# Editing a minibinder against a DUF5615 domain-containing protein

The target is a DUF5615 domain-containing protein from Planctomycetota.

Target sequence: MRTVIRFHLDENMPKAVAEGLRLRGRDVTTTNEVGLLGASDPEQLSFAHKNGRVIVTQDDDLLTLAAEGSEHSGIVFWTAKRAMGQLIKELDALCYELSAKDMLGQIRFL

Starting binder: QSEAERILSRVLEEMERDYEEYLKRRSSGGSKGELREVLREDLKRFFRQVRREFDRHGLYDEEAREVLQAVFEVMAELMRRA

Predicted structure:
Amino acid sequence: MRTVIRFHLDENMPKAVAEGLRLRGRDVTTTNEVGLLGASDPEQLSFAHKNGRVIVTQDDDLLTLAAEGSEHSGIVFWTAKRAMGQLIKELDALCYELSAKDMLGQIRFL
Amino acid sequence: QSEAERILSRVLEEMERDYEEYLKRRSSGGSKGELREVLREDLKRFFRQVRREFDRHGLYDEEAREVLQAVFEVMAELMRRA
Repeated sequence: MRTVIRFHLDENMPKAVAEGLRLRGRDVTTTNEVGLLGASDPEQLSFAHKNGRVIVTQDDDLLTLAAEGSEHSGIVFWTAKRAMGQLIKELDALCYELSAKDMLGQIRFL
Repeated sequence: QSEAERILSRVLEEMERDYEEYLKRRSSGGSKGELREVLREDLKRFFRQVRREFDRHGLYDEEAREVLQAVFEVMAELMRRA
């Protein structure tokens, strides 16, 4: 049985992205909602991994942690300054393309 | 040759050069911990440089994303080897 991707959005992601994903039935946490405001990058990555969540970020320090060998359940790196609606659509599409297992240790650039 | 491919080729060459310099300094008795940190910061700067170049040229298509993936994978491999 394939498991569906669940997301964790870092504090720099607009609230509307989380809301838009939830309207599409996606399971999403945000840094603020889980009490991680002010937490270090390793703490955020560890939270996402322990909870089996793909973290969505624009912070290249998280990519550095992954490159150095930190375990994670997937990272989506947002590279464009495009409309939030496009990000929501692409994250939703990713859930149809890949399982949570497929995303373990993987980086996707959007 | 696309602009994304040109940027990829240039940055990979620069990363290789910095990694070779790291190896030379390490074998000459330099502190491994300090040298690894310098290399990590240099590799991060190259990755950020690719992002800035792509933003400057409006490069957000699938090829640009594949190039970012390739640069990241080289960065990760060099950090692992260091």

All structures and binding changes here are computed from predicted interfaces, and none is measured.

## The target's acidic and hydrophobic patches

Step 1 changes binder Arg48 to Glu and Phe72 to Leu. In the starting design, which is the baseline, Arg48 forms salt bridges with target Asp60 and Asp61, and Phe72 rests against target Leu63, Ala67, Ile107 and Phe109. The modelled interface deteriorates sharply, and no reliable pose emerges. Charge repulsion and loss of the ring are both plausible causes.

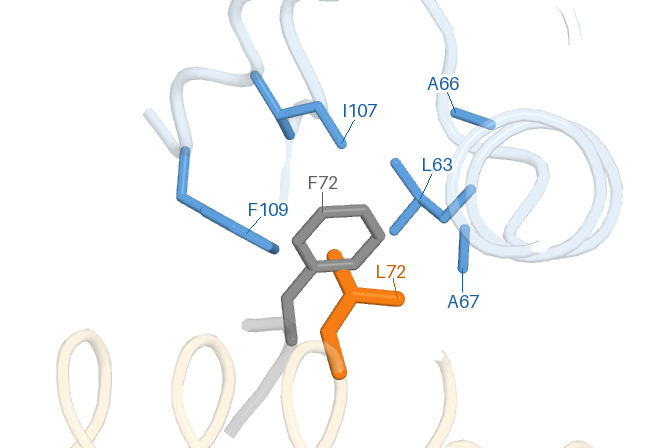
Phe72 to Leu near target Leu63, Ala67, Ile107 and Phe109, with the old side chain gray, the new one orange and target residues blue. Only one of the repeated predictions is pictured each time, with dashes for its possible hydrogen bonds; only those that persist from model to model count as bonds in the text.

Step 2 takes binder Lys44 to Tyr and Phe47 to Asn. The lysine pairs with target Asp61 and touches Thr64, while the phenylalanine meets target Asp60, Leu63 and Phe109. Predicted affinity is far lower, with placement uncertain. Losing a salt bridge and hydrophobic contact together may explain it.

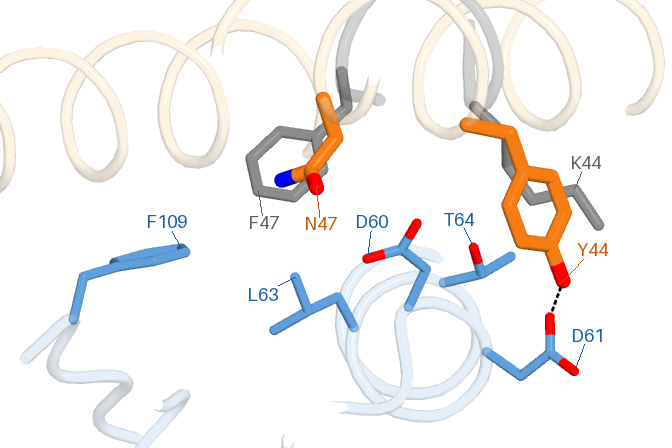
Lys44 to Tyr and Phe47 to Asn, with target Asp60, Asp61, Leu63, Thr64 and Phe109.

Step 3 combines binder Arg51 to Tyr with Met75 to Asp. Arg51 bridges to target Asp60 and lies against Phe77; Met75 only grazes target Ala67. The pair is predicted to destabilize the complex greatly. Contacts cannot be read reliably, but both edits make the binder more negative, which probably suits this acidic region poorly.

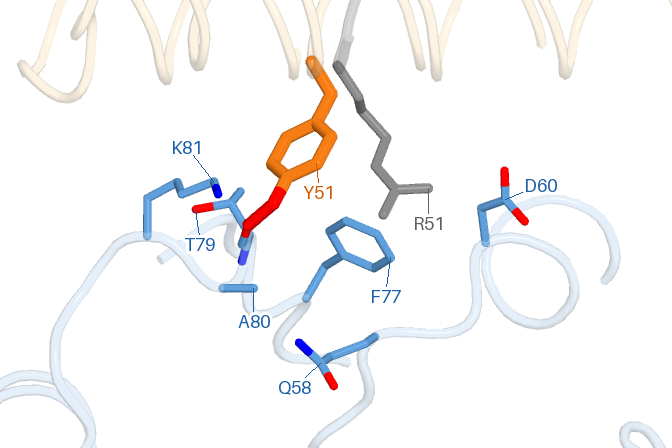
Arg51 to Tyr among target Gln58, Asp60, Phe77, Thr79 and Lys81.

## Arginines across the binding face

In step 4, binder Arg40 goes to Leu and Arg65 to Lys. Arg40 pairs with target Glu68. Arg65 contacts target Phe109 and Leu110, close to the like-charged Arg82. The modelled interface deteriorates and the pose becomes doubtful. Leucine cannot keep the salt bridge, and lysine presumably retains the repulsion.

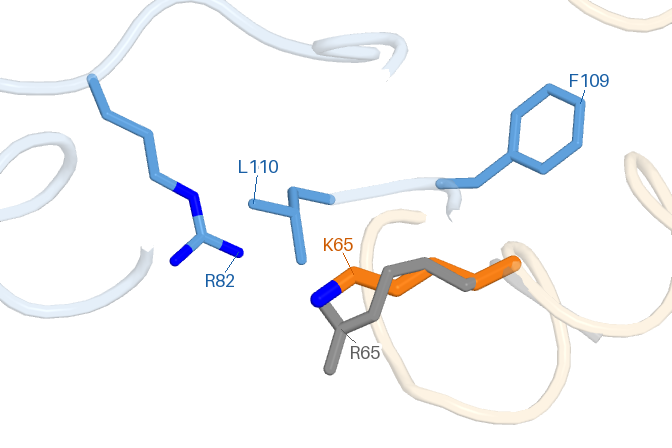
Arg65 to Lys beside target Arg82, Phe109 and Leu110.

Step 5 changes binder Arg40 to Glu, again at the partner of target Glu68, and Leu68 to Lys, at a residue lying against target Thr79 and Phe109. These edits are predicted to be severely damaging, leaving no dependable arrangement. One likely sets acid against acid, and the other brings charge to a hydrophobic contact.

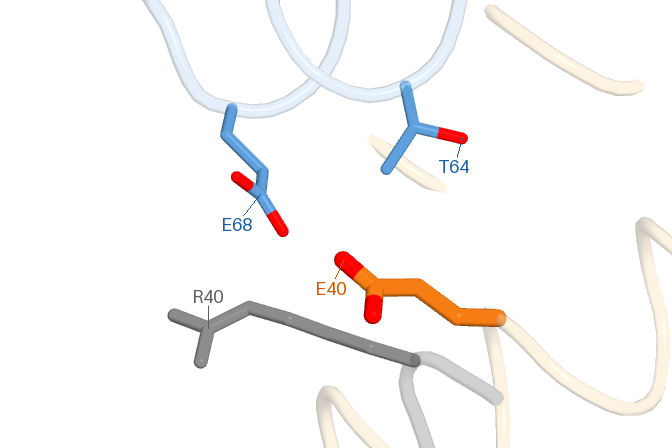
Arg40 to Glu near target Thr64 and Glu68, with the variant overlaid on the baseline pose.

Step 6 is a single edit, binder Arg48 to Pro, in the second helix opposite target Asp60 and Asp61. Predicted affinity is lower, and the binder's position is unresolved. Proline lacks both the charge and a backbone NH, so lost salt bridges or a distorted helix could be responsible.

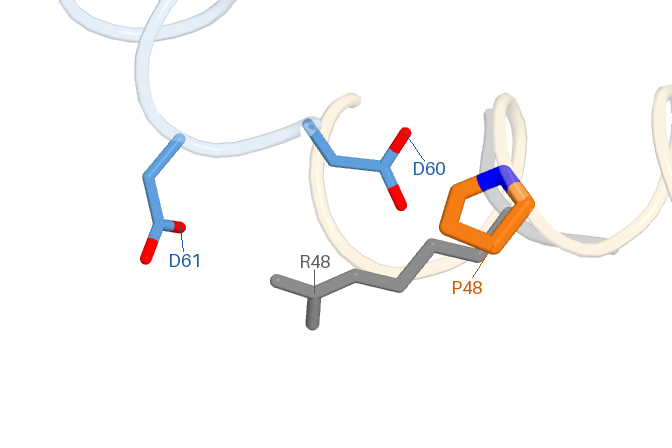
Arg48 to Pro opposite target Asp60 and Asp61.

## The binder's third helix

Step 7 pairs binder Arg65 to Tyr with Phe72 to Asn. Both original residues touch target Phe109, and Phe72 also reaches Leu63, Ala67 and Ile107. The modelled interface deteriorates steeply, with no trustworthy pose. Asparagine may cover too little of the hydrophobic patch, though the tyrosine could also contribute.

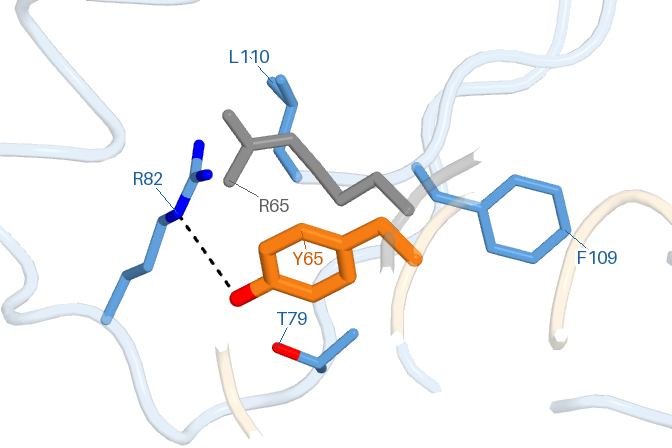
Arg65 to Tyr beside target Thr79, Arg82, Phe109 and Leu110.

Step 8 makes binder Leu68 to Phe and Ala76 to Asp. The leucine contacts target Thr79 and Phe109, and the alanine meets target Ala67. Predicted affinity is much lower, and the docking is unreliable. Either a crowded ring or a carboxylate pressed against a methyl group could account for it.

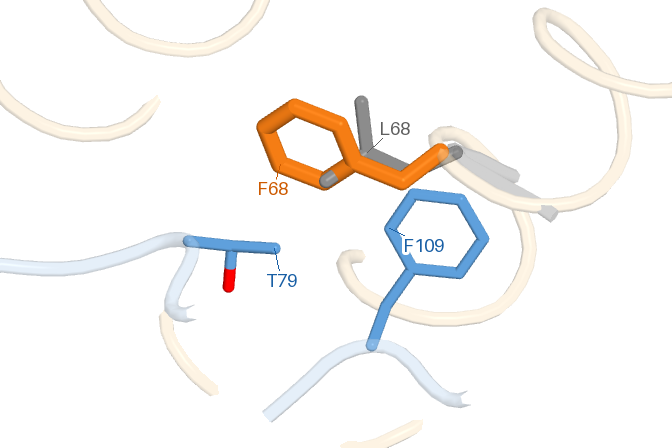
Leu68 to Phe next to target Thr79 and Phe109.

Step 9 changes binder Arg65 to Lys and Leu68 to Glu, neighbors that both lean on target Phe109. The combination is predicted to destabilize the complex, whose geometry is left uncertain. Glutamate seems a poor partner for an aromatic face, but its effect cannot be separated from the lysine's.

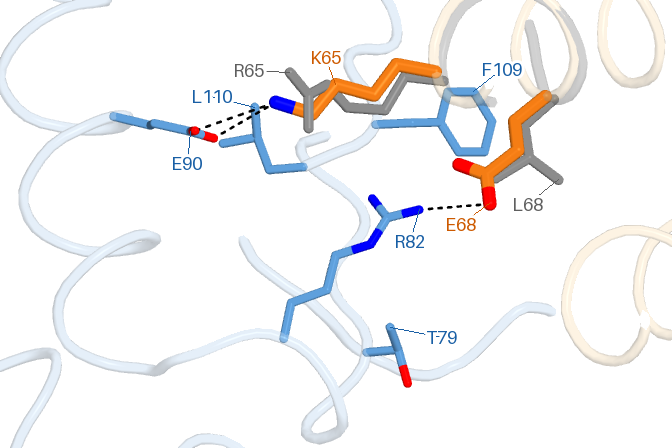
Arg65 to Lys and Leu68 to Glu, with target Thr79, Arg82, Glu90, Phe109 and Leu110.

Step 10 tests binder Ala76 to Ser, at the contact with target Ala67. The edit is predicted to be tolerated, with no clear gain, so the baseline stays. Ser76 keeps that contact, although binder Phe47 loses touch with target Asp60. Serine is probably small enough for the same space.

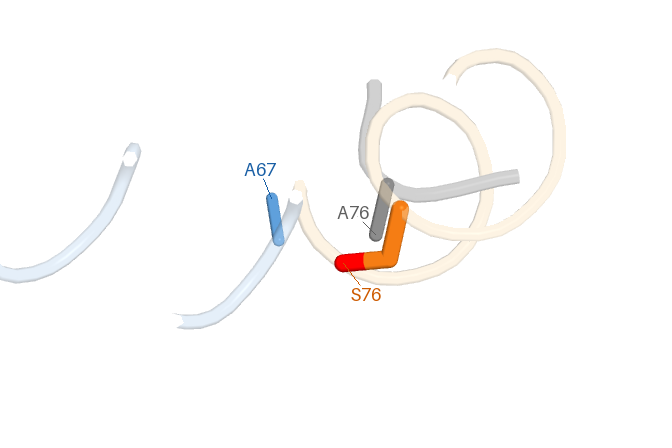
Ala76 to Ser facing target Ala67.

Step 11 tests binder Arg65 to Trp, next to target Arg82, Phe109 and Leu110. Predicted affinity is lower, and no pose can be trusted. Removing the like charge is evidently not sufficient; the indole may be too bulky here.

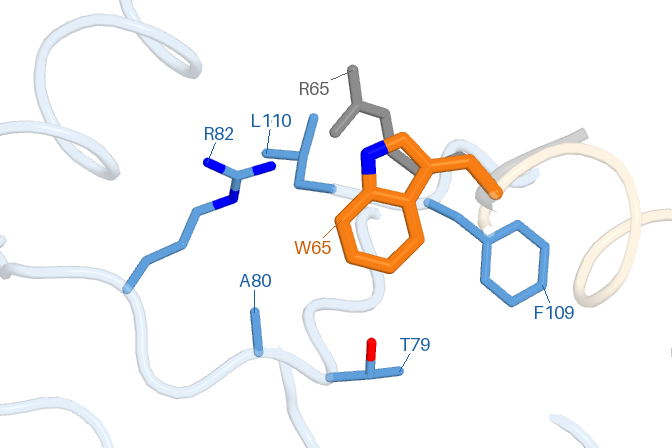
Arg65 to Trp among target Thr79, Ala80, Arg82, Phe109 and Leu110.

Step 12 changes binder Arg65 to Asn and Gln69 to Arg, both at residues touching target Phe109. The modelled interface is about as good as before, and neither edit is kept. Asn65 only brushes target Thr79, Arg82, Phe109 and Leu110. Arg69 keeps the Phe109 contact and hydrogen bonds to the backbone of target Ile107. That bond and the relieved repulsion may offset the thinner packing.

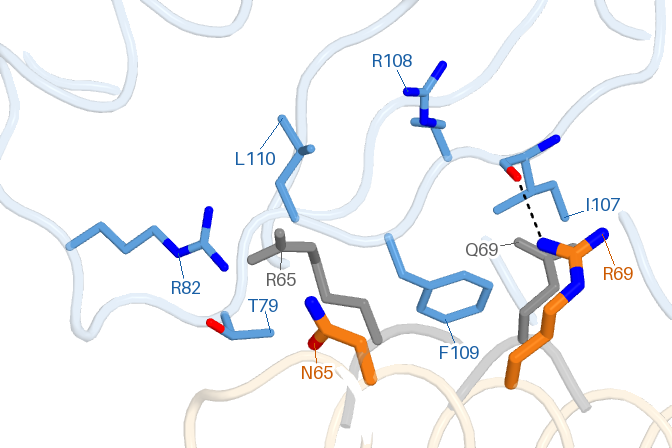
Arg65 to Asn and Gln69 to Arg, with target Arg82, Ile107, Arg108, Phe109 and Leu110.

Step 13 is binder Ala76 to Leu, again opposite target Ala67. It is predicted to be damaging, and the binder has no well-defined placement. Since serine fits, the likely limit is room: the helices may approach too closely for leucine.

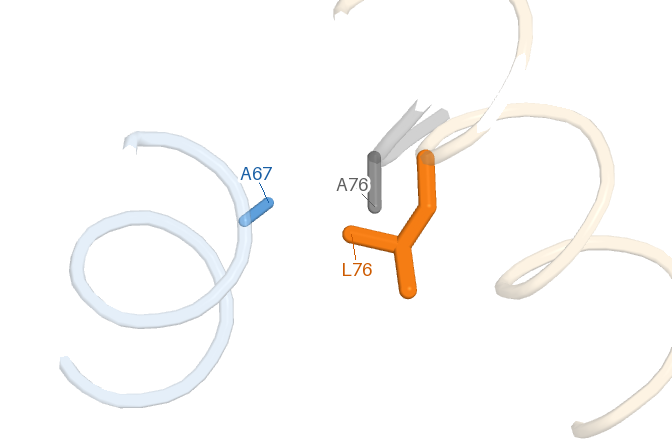
Ala76 to Leu facing target Ala67.

## The binder's loop and flanking helices

Step 14 combines binder Tyr60 to Leu with Leu68 to Val. Tyr60, in the loop, touches target Ala80, while Leu68 meets target Thr79 and Phe109. The modelled interface deteriorates, leaving the contacts unknown. Both replacements are smaller and may fall short of their partners.

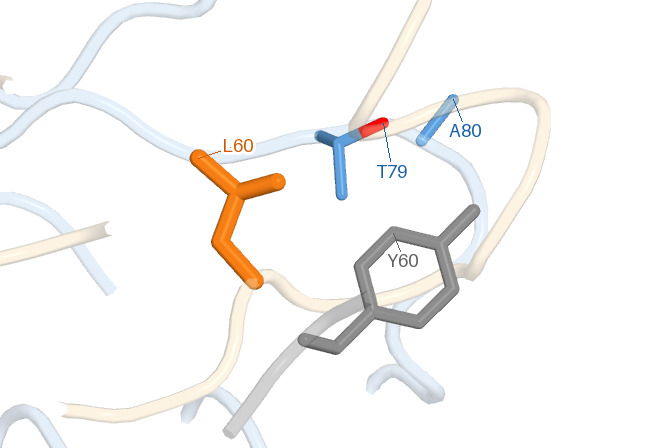
Tyr60 to Leu near target Thr79 and Ala80.

Step 15 joins binder Arg48 to Met with Ala76 to Leu, altering the salt bridges to target Asp60 and Asp61 and the contact with Ala67. Predicted affinity is lower, again without a credible pose. The leucine alone already has this effect, so little can be inferred about methionine.

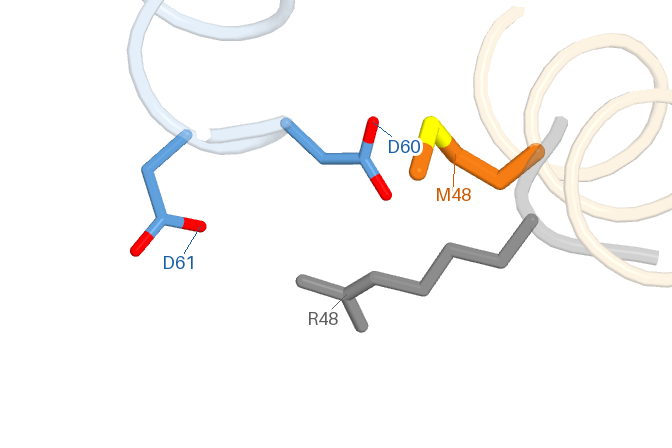
Arg48 to Met opposite target Asp60 and Asp61.

Step 16 is binder Phe72 to His, at the ring lying on target Leu63, Ala67, Ile107 and Phe109. The modelled interface improves, and this design becomes the baseline. His72 keeps those contacts except Ala67. Binder Met75 takes over from Met79 against target Ala67, and binder Arg40 gains contact with target Thr64. A smaller, more polar ring may let the helices settle while preserving a flat face that leucine and asparagine cannot match, although the contacts do not establish this.

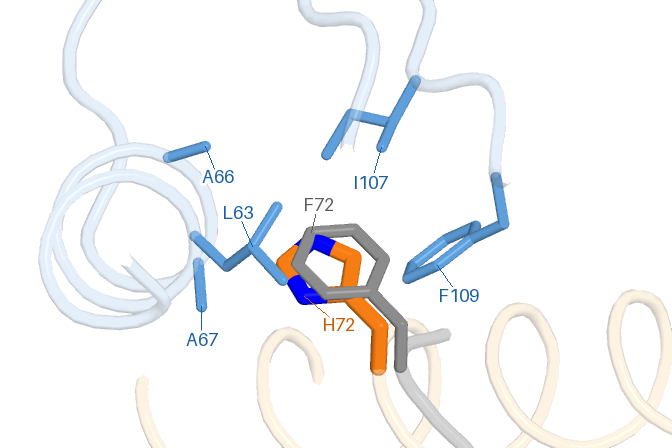
Phe72 to His among target Leu63, Ala66, Ala67, Ile107 and Phe109.

Step 17 adds binder Phe47 to Leu and Arg65 to Gln. In the new baseline, Phe47 touches target Asp60, Leu63, Phe77 and Phe109, and Arg65 lies on target Phe109 and Leu110, near Arg82. The pair is predicted to be highly advantageous, and both edits are carried forward.

The pose shifts. Leu47 retains only target Phe109, while Gln65 contacts target Arg108 and Phe109 and hydrogen bonds to the Phe109 backbone. Binder Arg51 trades its salt bridge to target Asp60 for a hydrogen bond to the Leu110 backbone, and binder Arg48 gives up target Asp61. Binder Leu43 now meets target Leu63, and binder Lys44 touches target Asp60. Plausibly, leucine makes room while staying hydrophobic, and glutamine removes the repulsion while reaching farther than asparagine. Neither edit can be credited alone.

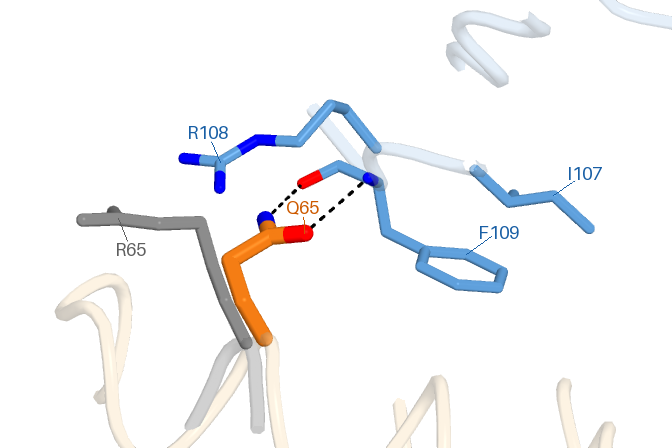
Arg65 to Gln beside target Ile107, Arg108 and Phe109, with the earlier binder overlaid on the variant's pose.

## What the target wants

The best design overall carries Phe47 to Leu, Arg65 to Gln and Phe72 to His. Its predicted affinity is far higher than the starting binder's, and its interface is modelled with confidence.

Final binder: QSEAERILSRVLEEMERDYEEYLKRRSSGGSKGELREVLREDLKRFLRQVRREFDRHGLYDEEAQEVLQAVHEVMAELMRRA

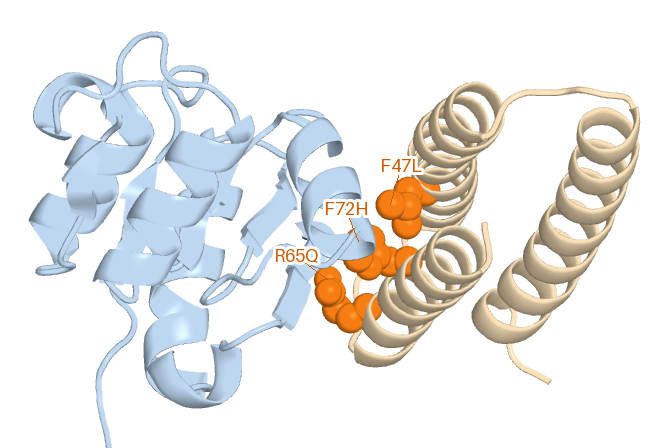
The final complex, with the target pale blue, the binder pale orange and the side chains that differ from the start as orange spheres.

The predictions favor positive charge opposite the target's acidic helix: binder Arg40, Lys44 and Arg48 pair with target Glu68, Asp61 and Asp60, respectively. They also favor moderately sized hydrophobic side chains, with binder Leu47 and Leu68 on target Phe109 and binder Leu43 on target Leu63.

Along the target's terminal strand, the favored design supplies hydrogen-bonding side chains. Binder Gln69, Gln65 and Arg51 engage the backbone of target Ile107, Phe109 and Leu110, and binder Glu62 pairs with target Arg108. At binder position 72, histidine is preferred; in the final pose it contacts target Leu63, Ala66, Ala67 and Ile107 and hydrogen bonds to the Leu63 backbone. Binder position 76 appears to need a small residue, alanine or serine, against target Ala67.

The clearest things to avoid in the binder, according to single-edit predictions, are proline at 48, tryptophan at 65 and leucine at 76. Paired edits argue more tentatively against acids at 40 and 48, asparagine at 47 or 72, and replacing Leu68.